# Tuning a nanobody against a polyketide cyclase/dehydrase

A methionine sits in a loop near the end of the target chain, offering a long, flexible, oily side chain to a partner. The target is a polyketide cyclase/dehydrase from Nocardiaceae, and the binder is a nanobody of 113 residues.

Target sequence: MATPITVEQSRAIPIARRQAFDVTLPIPLTAIFSRRYALLPPIKQVRGQDGIWSRVGQSRTVVTTDGGTMRELLTVVDAPHSFSYRLSDITGPMRPLVDSIDGTWEFVPHGTGTMITWRWTLHSRALGALVMPLITSMWRGYARQALELLSAQLLMPESTEHTPD

Starting nanobody: QVQLQESGGGLVQAGGSLRLSCAASGNTRDFRNAGWYRQAPGKEREFVAAIFVLGATNYADSVKGRFTISRDNAKNTVYLQMNSLKPEDTAVYYCASISGEYWGQGTQVTVSS

Structure prediction before any mutation:
């Protein structure tokens, strides 16, 4: 049976951890997963979410622009440190490659700001194990883009952006 | 610190409309992601609607299609347009930050049948 593969991407953001956590957890997925990276599609929509994404046990269906779907279950909420979820019932192009994915977002103090880490552990099917290095390489680029968009959501205007002289 | 002040509540007949306002003052950057919650007598406070800094919105299923959340950044004000009101919408409505750190005093909405 294939060994799970873990991949992560991080970004330091000059914002307090509580604020970073409180915005990231409930943020609509389409707000930060709006760009394609290589073969990885943006998110088209979310179905079946009842209310704000905030409580362990909530589930929703994530639909990607290539027609793939995944069921997401919120499994851990440890404010302001981390939250975790599971993606299962995967359809579309990823179905033959990946059985399930465990995801985690971590928020660690970093200077006066926060290091935000997004991590996936992929439980691959046999065919997927052969191409996992390619999938994880693309995922790291995809995650870098997502963290850039999240940073835009989290940043506040700074008066120093127009430094005198 | 952010101070939140709701207004626009009142008594309205079923099928009617109301527009709630939430004016924010103080350090308004802490109110970039805002929401409306409501609490009926004897019930727990429940989520109604949220608006995020880049304009994305989310709604409780019970109000989808009837309520619209919006924001005027120039006035630091968040709005809740409530249409097709039902007696079940009767509650005290609270404006709050998504973090739950700041809450308004609440405004009463009463929908008569």
């Amino acid at each position: 049976m294939a060994t799970p593969i873990t991949v992560e991407q991080s970004r330091a953001i000059p914002i307090a951890r509580r604020q970073a956590f409180d915005v990231t957890l409930p943020i609509p997925l389409t707000a930060i997963f709006s760009r394609r990276y290589a073969l990885l599609p943006p998110i088209k929509q979310v179905r079946g979410q009842d209310g704000i994404w905030s409580r362990v046990g909530q589930s929703r269906t994530v639909v990607t622009t290539d027609g793939g779907t995944m069921r997401e279950l919120l499994t851990v909420v440890d404010a302001p440190h981390s939250f975790s979820y599971r993606l299962s019932d995967i359809t579309g192009p990823m179905r033959p490659l990946v059985d399930s994915i465990d995801g985690t977002w971590e928020f660690v103090p970093h200077g006066t700001g926060t290091m935000i880490t997004w991590r996936w552990t992929l439980h691959s099917r046999a065919l997927g194990a052969l191409v996992m290095p390619l999938i994880t390489s693309m995922w790291r680029g995809y995650a870098r883009q997502a963290l850039e968009l999240l940073s835009a959501q989290l940043l506040m205007p700074e008066s120093t952006e127009h430094t005198p002289d | 610190q952010v101070q939140l002040q709701e207004s626009g509540g009142g008594l309205v007949q079923a099928g009617g409309s109301l527009r709630l306002s939430c004016a924010a003052s103080g350090n308004t950057r802490d109110f970039r992601n805002a929401g409306w919650y409501r609490q009926a007598p004897g019930k727990e406070r429940e989520f109604v609607a949220a608006i995020f800094v880049l304009g994305a919105t989310n709604y409780a299923d019970s109000v989808k299609g009837r309520f619209t959340i919006s924001r005027d950044n120039a006035k630091n004000t968040v709005y809740l347009q409530m249409n097709s009101l039902k007696p079940e919408d009767t509650a005290v409505y609270y404006c709050a930050s998504i973090s739950g750190e700041y809450w308004g005093q609440g405004t009463q909405v009463t929908v008569s049948s």

Every structure and binding effect here is computed rather than measured. Numbering runs sequentially along each chain, without an antibody scheme.

The nanobody starts with its three binding loops on the target. CDR1 meets that methionine, Met156, along with Val23. CDR2 reaches Gln153, Gly51 and the stretch from Pro26 to Pro28, while CDR3 touches Asp22 and Ile52.

## Round 1: V53N

Q: True or false: V53N makes the nanobody a weaker binder.

A: False, it is predicted to bind far more strongly, and the change is kept. In CDR2, Val53 only rests against target Gln153. Asn53 keeps that contact and adds hydrogen bonds to the backbone of target Ala152 and Gln153, which probably suits an amide better than a hydrocarbon. The pose also shifts: binder Phe52 and Ile98 reach target Val23, and Ile98 leaves target Ile52.

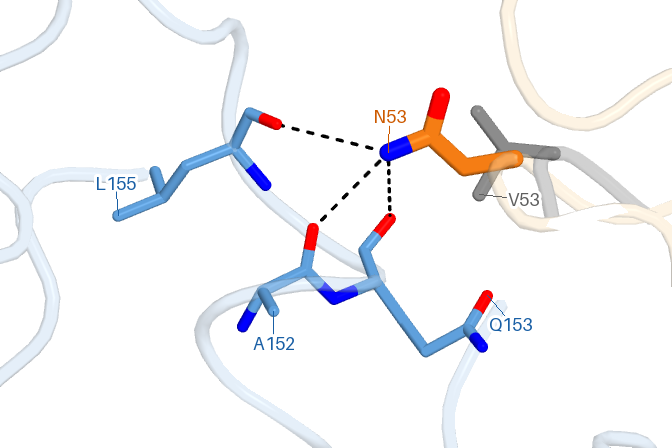
V53N, with the old side chain in gray, the new one in orange, and target Ala152, Gln153 and Leu155 in blue. Each close-up shows one of several predicted models, with close polar atoms joined by dashes; only those that persist from model to model count as bonds in the text.

## Round 2: R32T

Q: True or false: with R32T, the nanobody no longer binds as well as the best design so far.

A: True, it is predicted to bind less well, so Arg32 stays. Both side chains at this CDR1 position touch target Met156, so the contacts leave the loss unexplained. Arginine's longer chain may cover the methionine more fully.

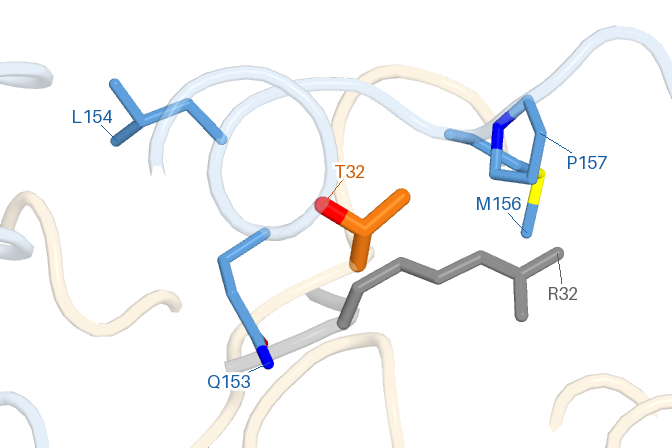
R32T beside target Gln153, Leu154, Met156 and Pro157.

## Round 3: L54T

Q: Is L54T a neutral change as far as binding goes?

A: No, it is predicted to be very detrimental and is dropped. Leu54 in CDR2 lies against target Ala152 and Gln153, and its backbone hydrogen-bonds to Gln153. With threonine, the nanobody has no reliable placement. A shorter, more polar side chain probably cannot reproduce leucine's fit against this helix.

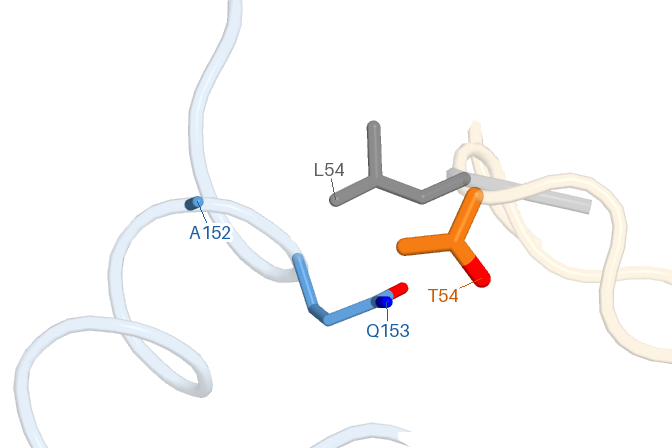
L54T laid onto the earlier design's pose, near target Ala152 and Gln153.

## Round 4: F52G and A56V

Q: True or false: F52G and A56V together weaken binding.

A: True, predicted binding becomes far weaker, and neither is kept. In CDR2, Phe52 covers a nonpolar patch of target Val23, Pro26, Ile27 and Pro28, and binder Ala56 also touches Pro28. The variant's position on the target is uncertain. Losing the ring is a plausible cause, though this round cannot separate the two changes.

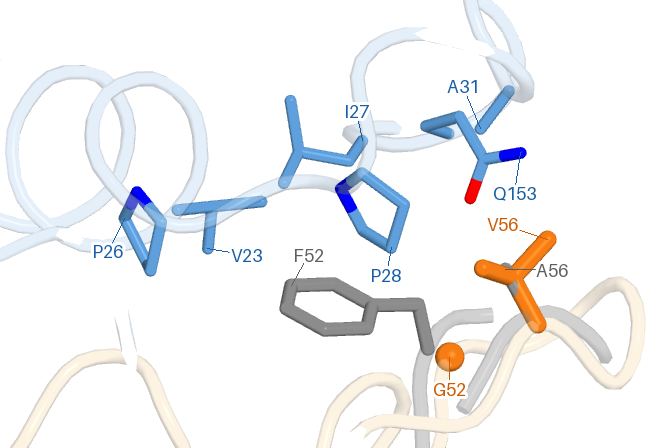
F52G and A56V laid onto the earlier design's pose, near target Val23, Pro26, Ile27 and Pro28.

## Round 5: N33W

Q: True or false: with N33W, binding falls short of the best design so far.

A: True, modelled binding is much poorer, so Asn33 remains. This small CDR1 residue sits against target Val23, whereas tryptophan touches target Ile52 instead. The bulky indole may not fit the space beside Val23.

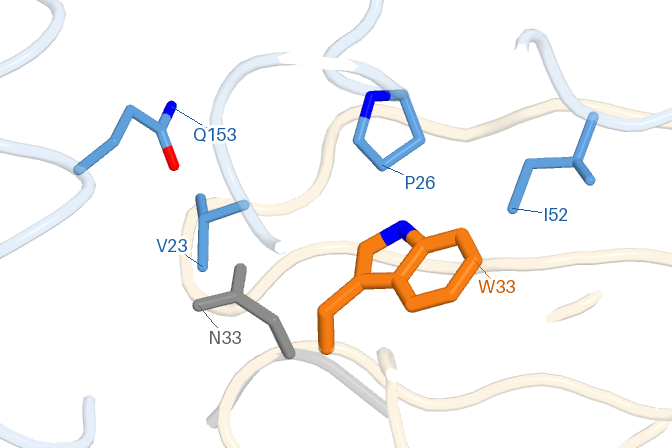
N33W among target Val23, Pro26, Ile52 and Gln153.

## Round 6: S99V

Q: Is S99V neutral for binding?

A: Yes, it is predicted to be about neutral, and Ser99 is retained. Serine and valine at this CDR3 position both touch target Gln19 and Asp22, polar partners that probably offer little reward for extra hydrocarbon. Binder Asp61 loses contact with target Asp50, and binder Ile98 with target Val23, at no clear net cost.

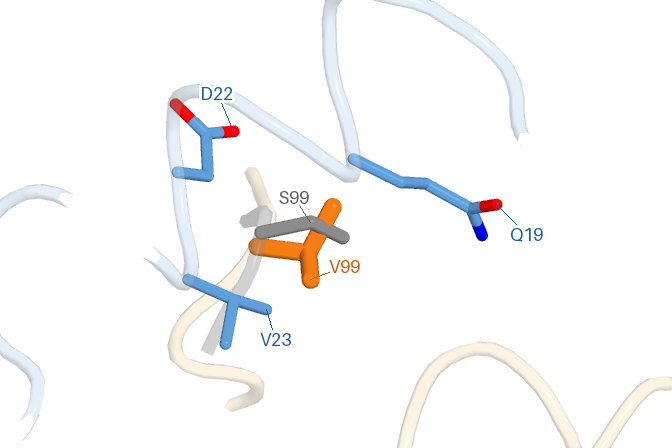
S99V next to target Gln19, Asp22 and Val23.

## Round 7: F52I

Q: True or false: F52I makes the nanobody a weaker binder.

A: True, it is computed to be far weaker, and Phe52 stays. No dependable binding pose emerges. Isoleucine is hydrophobic too, so oiliness alone seems insufficient here. Flat aromatic rings stack well on prolines, and a branched chain may be unable to span target Pro26 and Pro28.

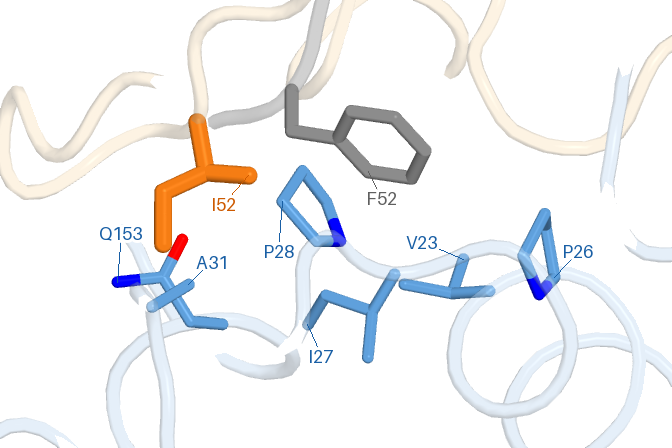
F52I with target Val23, Pro26, Ile27 and Pro28.

## Round 8: N53Y

Q: True or false: with N53Y, the nanobody binds less well than the best design so far.

A: True, predicted binding declines, so Asn53 is retained. Tyrosine reaches target Met156 but gives up the hydrogen bonds to the backbone of target Ala152 and Gln153. Binder Ile98 also leaves target Val23. The new packing apparently does not repay these losses.

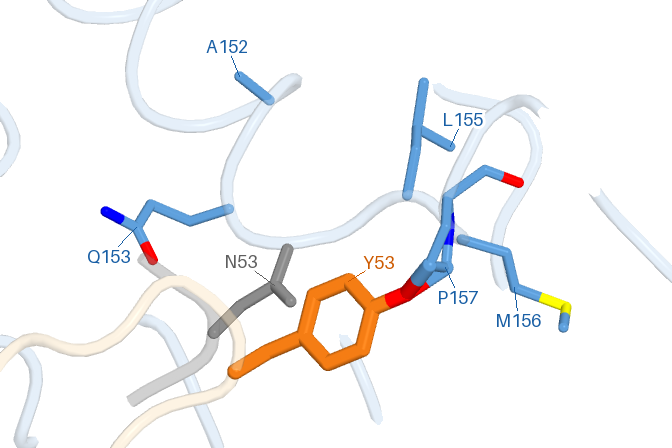
N53Y near target Ala152, Gln153 and Met156.

## Round 9: L54I

Q: Is L54I a neutral change for binding?

A: No, it is predicted to be highly detrimental and is discarded. Isoleucine still touches target Gln153 but loses Ala152 and the backbone hydrogen bond to Gln153. The pose shifts, taking binder Phe52 and Ile98 off target Val23. Since leucine and isoleucine are the same size, shape is the likely issue: isoleucine, like threonine, branches right beside the backbone.

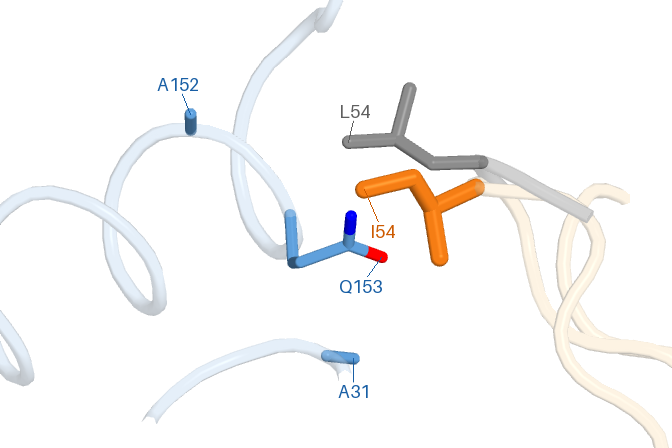
L54I beside target Ala31, Ala152 and Gln153.

## Round 10: F52Q

Q: True or false: F52Q weakens the nanobody's hold on the target.

A: True, the predicted hold is far weaker, so Phe52 remains. The variant cannot be placed with confidence. Glutamine has reach, but it brings a polar amide to the nonpolar patch around target Ile27 and lacks the ring that this surface seems to prefer.

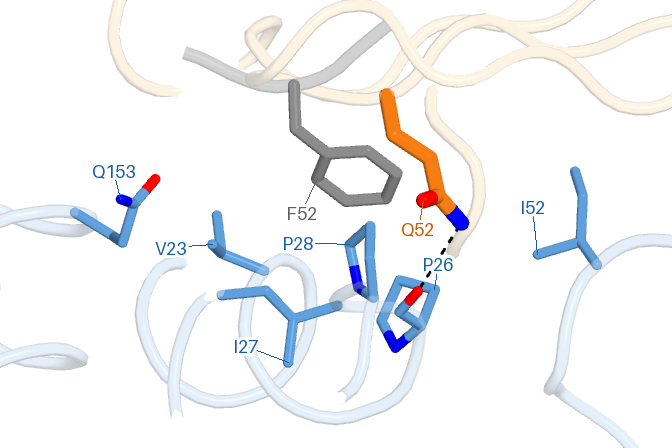
F52Q among target Val23, Pro26, Ile27 and Pro28.

## Round 11: N53G and S99N

Q: True or false: with N53G and S99N, binding no longer matches the best design so far.

A: True, computed binding is much worse, and both are dropped. Binder Asn99 gains a hydrogen bond to target Asp22 but leaves Gln19. Binder Gly53 bonds to target Gln153 through its own backbone, but the asparagine's contacts are gone and the pose shifts. The missing amide may be responsible, although neither change is tested alone.

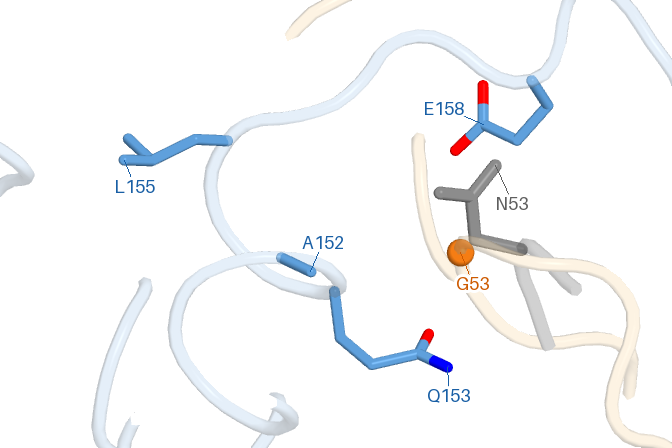
N53G near target Ala152, Gln153, Leu155 and Glu158.

## Round 12: R29Y

Q: Is R29Y neutral as far as binding goes?

A: No, it is predicted to be beneficial and is carried forward. Arg29 in CDR1 leans on target Met156. Tyr29 settles against target Ile15 and hydrogen-bonds to the backbone of target Leu154. Tyrosine probably suits this spot by pairing a ring for nonpolar packing with a hydroxyl that can bond to exposed backbone.

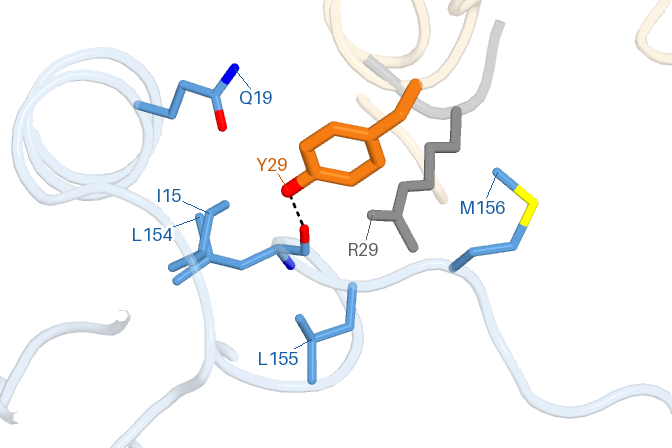
R29Y with target Ile15, Gln19, Leu154 and Met156.

## Round 13: E101R

Q: True or false: E101R makes the nanobody a weaker binder.

A: False, it is predicted to become stronger, and Arg101 is kept. Glu101 in CDR3 has no lasting contact with the target, and arginine only grazes target Arg18 and Gln19, too little to explain the gain. Reversing the charge may help because the acidic target Asp22 lies nearby.

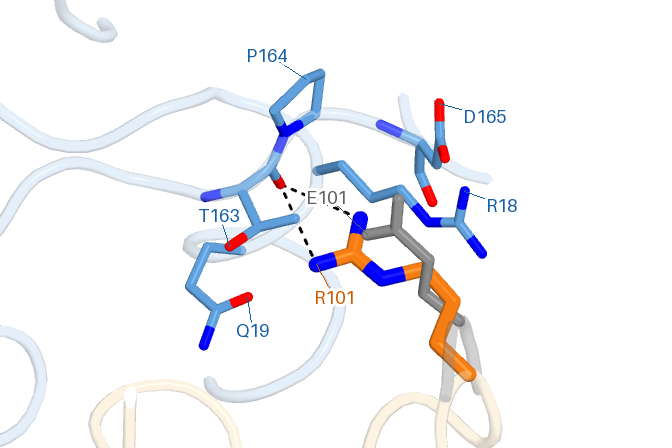
E101R with target Arg18, Gln19 and Asp165.

## Round 14: L54G

Q: True or false: with L54G, the nanobody no longer binds as well as the best design so far.

A: True, it is expected to bind far less well, so Leu54 stays. Glycine makes a backbone hydrogen bond to target Gln153 but has no side chain to press against Ala152 and Gln153. Binder Asp30 also loses a hydrogen bond to target Gln19. The result again suggests that leucine's packing matters.

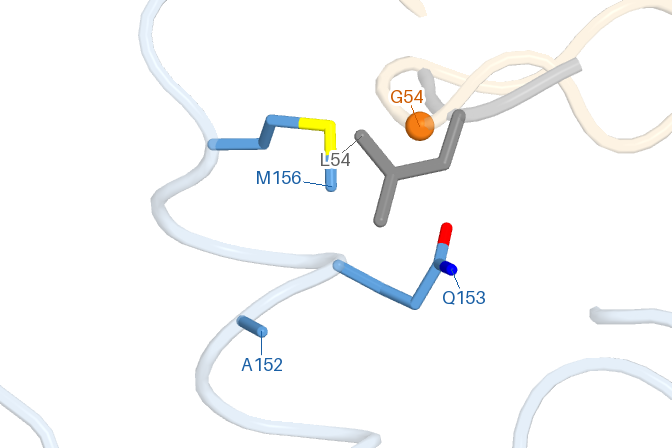
L54G beside target Ala152, Gln153 and Met156.

## Round 15: N58Q and Y59L

Q: Are N58Q and Y59L together neutral for binding?

A: No, the pair is predicted to be beneficial, and both are kept. In CDR2, Gln58 preserves the hydrogen bond to the backbone of target Gly51. Tyr59 only brushes that glycine, and Leu59 makes no consistent contact.

The gains appear elsewhere. Binder Arg32 reaches target Pro157, binder Ile98 meets target Pro26, and binder Arg101 forms a salt bridge with target Asp22, while binder Ala56 leaves target Pro28. The benefit may therefore be indirect, and neither change can be credited alone.

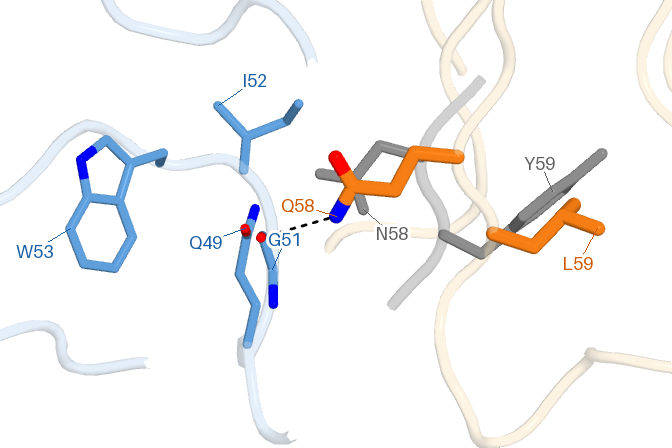
N58Q and Y59L near target Gln49, Gly51, Ile52 and Trp53.

## Round 16: N33Y

Q: True or false: N33Y weakens binding.

A: True, modelled binding is far weaker, and Asn33 is retained. Tyrosine keeps the contact with target Val23 and adds a hydrogen bond to target Gln153, but its neighbours rearrange. Binder Tyr29 and Arg32 stop packing against target Met156, and binder Asn53 loses a hydrogen bond to the backbone of target Leu155.

New contacts, from binder Arg32 to target Glu158 and the Met156 backbone and from binder Leu54 to Met156, apparently do not compensate. As with tryptophan, a large ring may crowd this position.

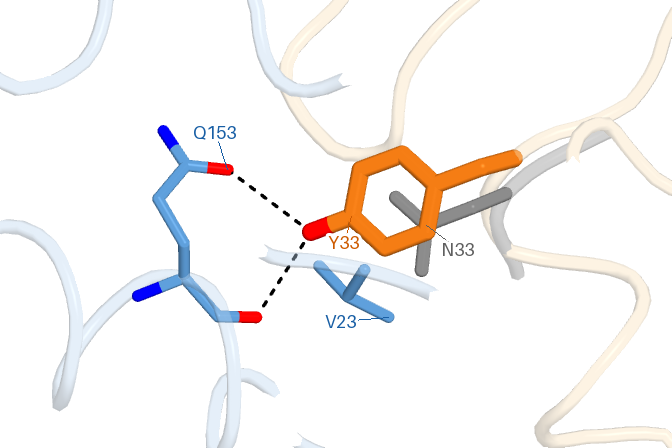
N33Y next to target Val23 and Gln153.

## Round 17: F52L and R101T

Q: True or false: with F52L and R101T, binding falls short of the best design so far.

A: True, predicted binding is much poorer, and neither is kept. No trustworthy pose is found. The changes remove both the ring lying across target Pro26, Ile27 and Pro28 and the arginine paired with target Asp22. Earlier rounds make the ring a suspect, but either loss could contribute.

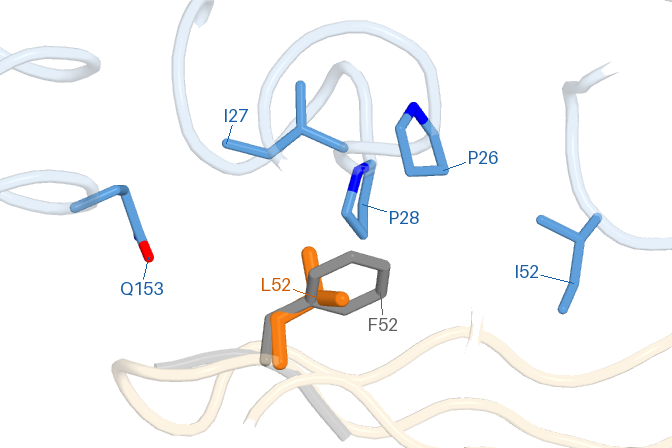
F52L with target Pro26, Ile27 and Pro28.

## The resulting design

The best design overall comes from round 15 and carries R29Y, V53N, N58Q, Y59L and E101R. It is predicted to bind far better than the starting nanobody, with a confidently modelled interface.

Final sequence: QVQLQESGGGLVQAGGSLRLSCAASGNTYDFRNAGWYRQAPGKEREFVAAIFNLGATQLADSVKGRFTISRDNAKNTVYLQMNSLKPEDTAVYYCASISGRYWGQGTQVTVSS

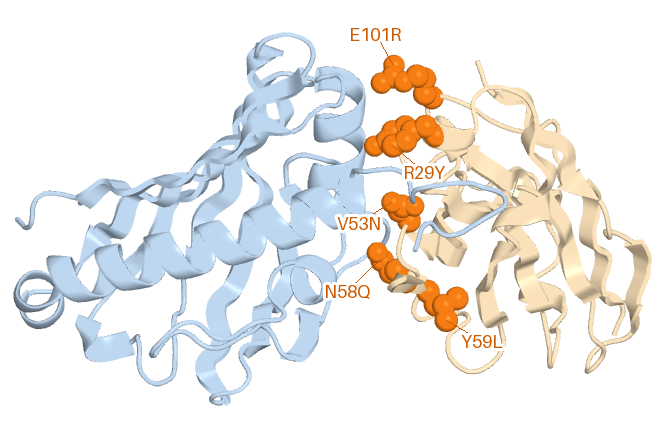
The whole final complex, with the target in pale blue, the binder in pale orange and side chains that differ from the start as orange spheres.

## What this target wants from a binder

The predictions favor an interface built around CDR2. They prefer an aromatic Phe52 over the target's Pro26 to Pro28 loop, a compact amide at binder position 53 to bond with the backbone of target Gln153 and Leu155, and binder Leu54 against target Ala152 and Gln153.

Around that core, they favor binder Tyr29 reaching the backbone of target Leu154, a long Arg32 beside target Met156, and a small Asn33 against target Val23. Arginine is preferred to glutamate at binder position 101, where it ends up paired with target Asp22 despite the like charge of target Arg18. Binder Gln58 and Leu59 are supported only as a pair, and position 99 accepts serine or valine. Binder Phe47 and Ile98 cover target Ile52, but alternatives there are untested.

The predictions argue against removing the ring at binder position 52, shortening or rebranching Leu54, and placing large aromatics at 33 or 53. On this surface, an extra hydrogen bond seems a poor trade when it disturbs the surrounding fit.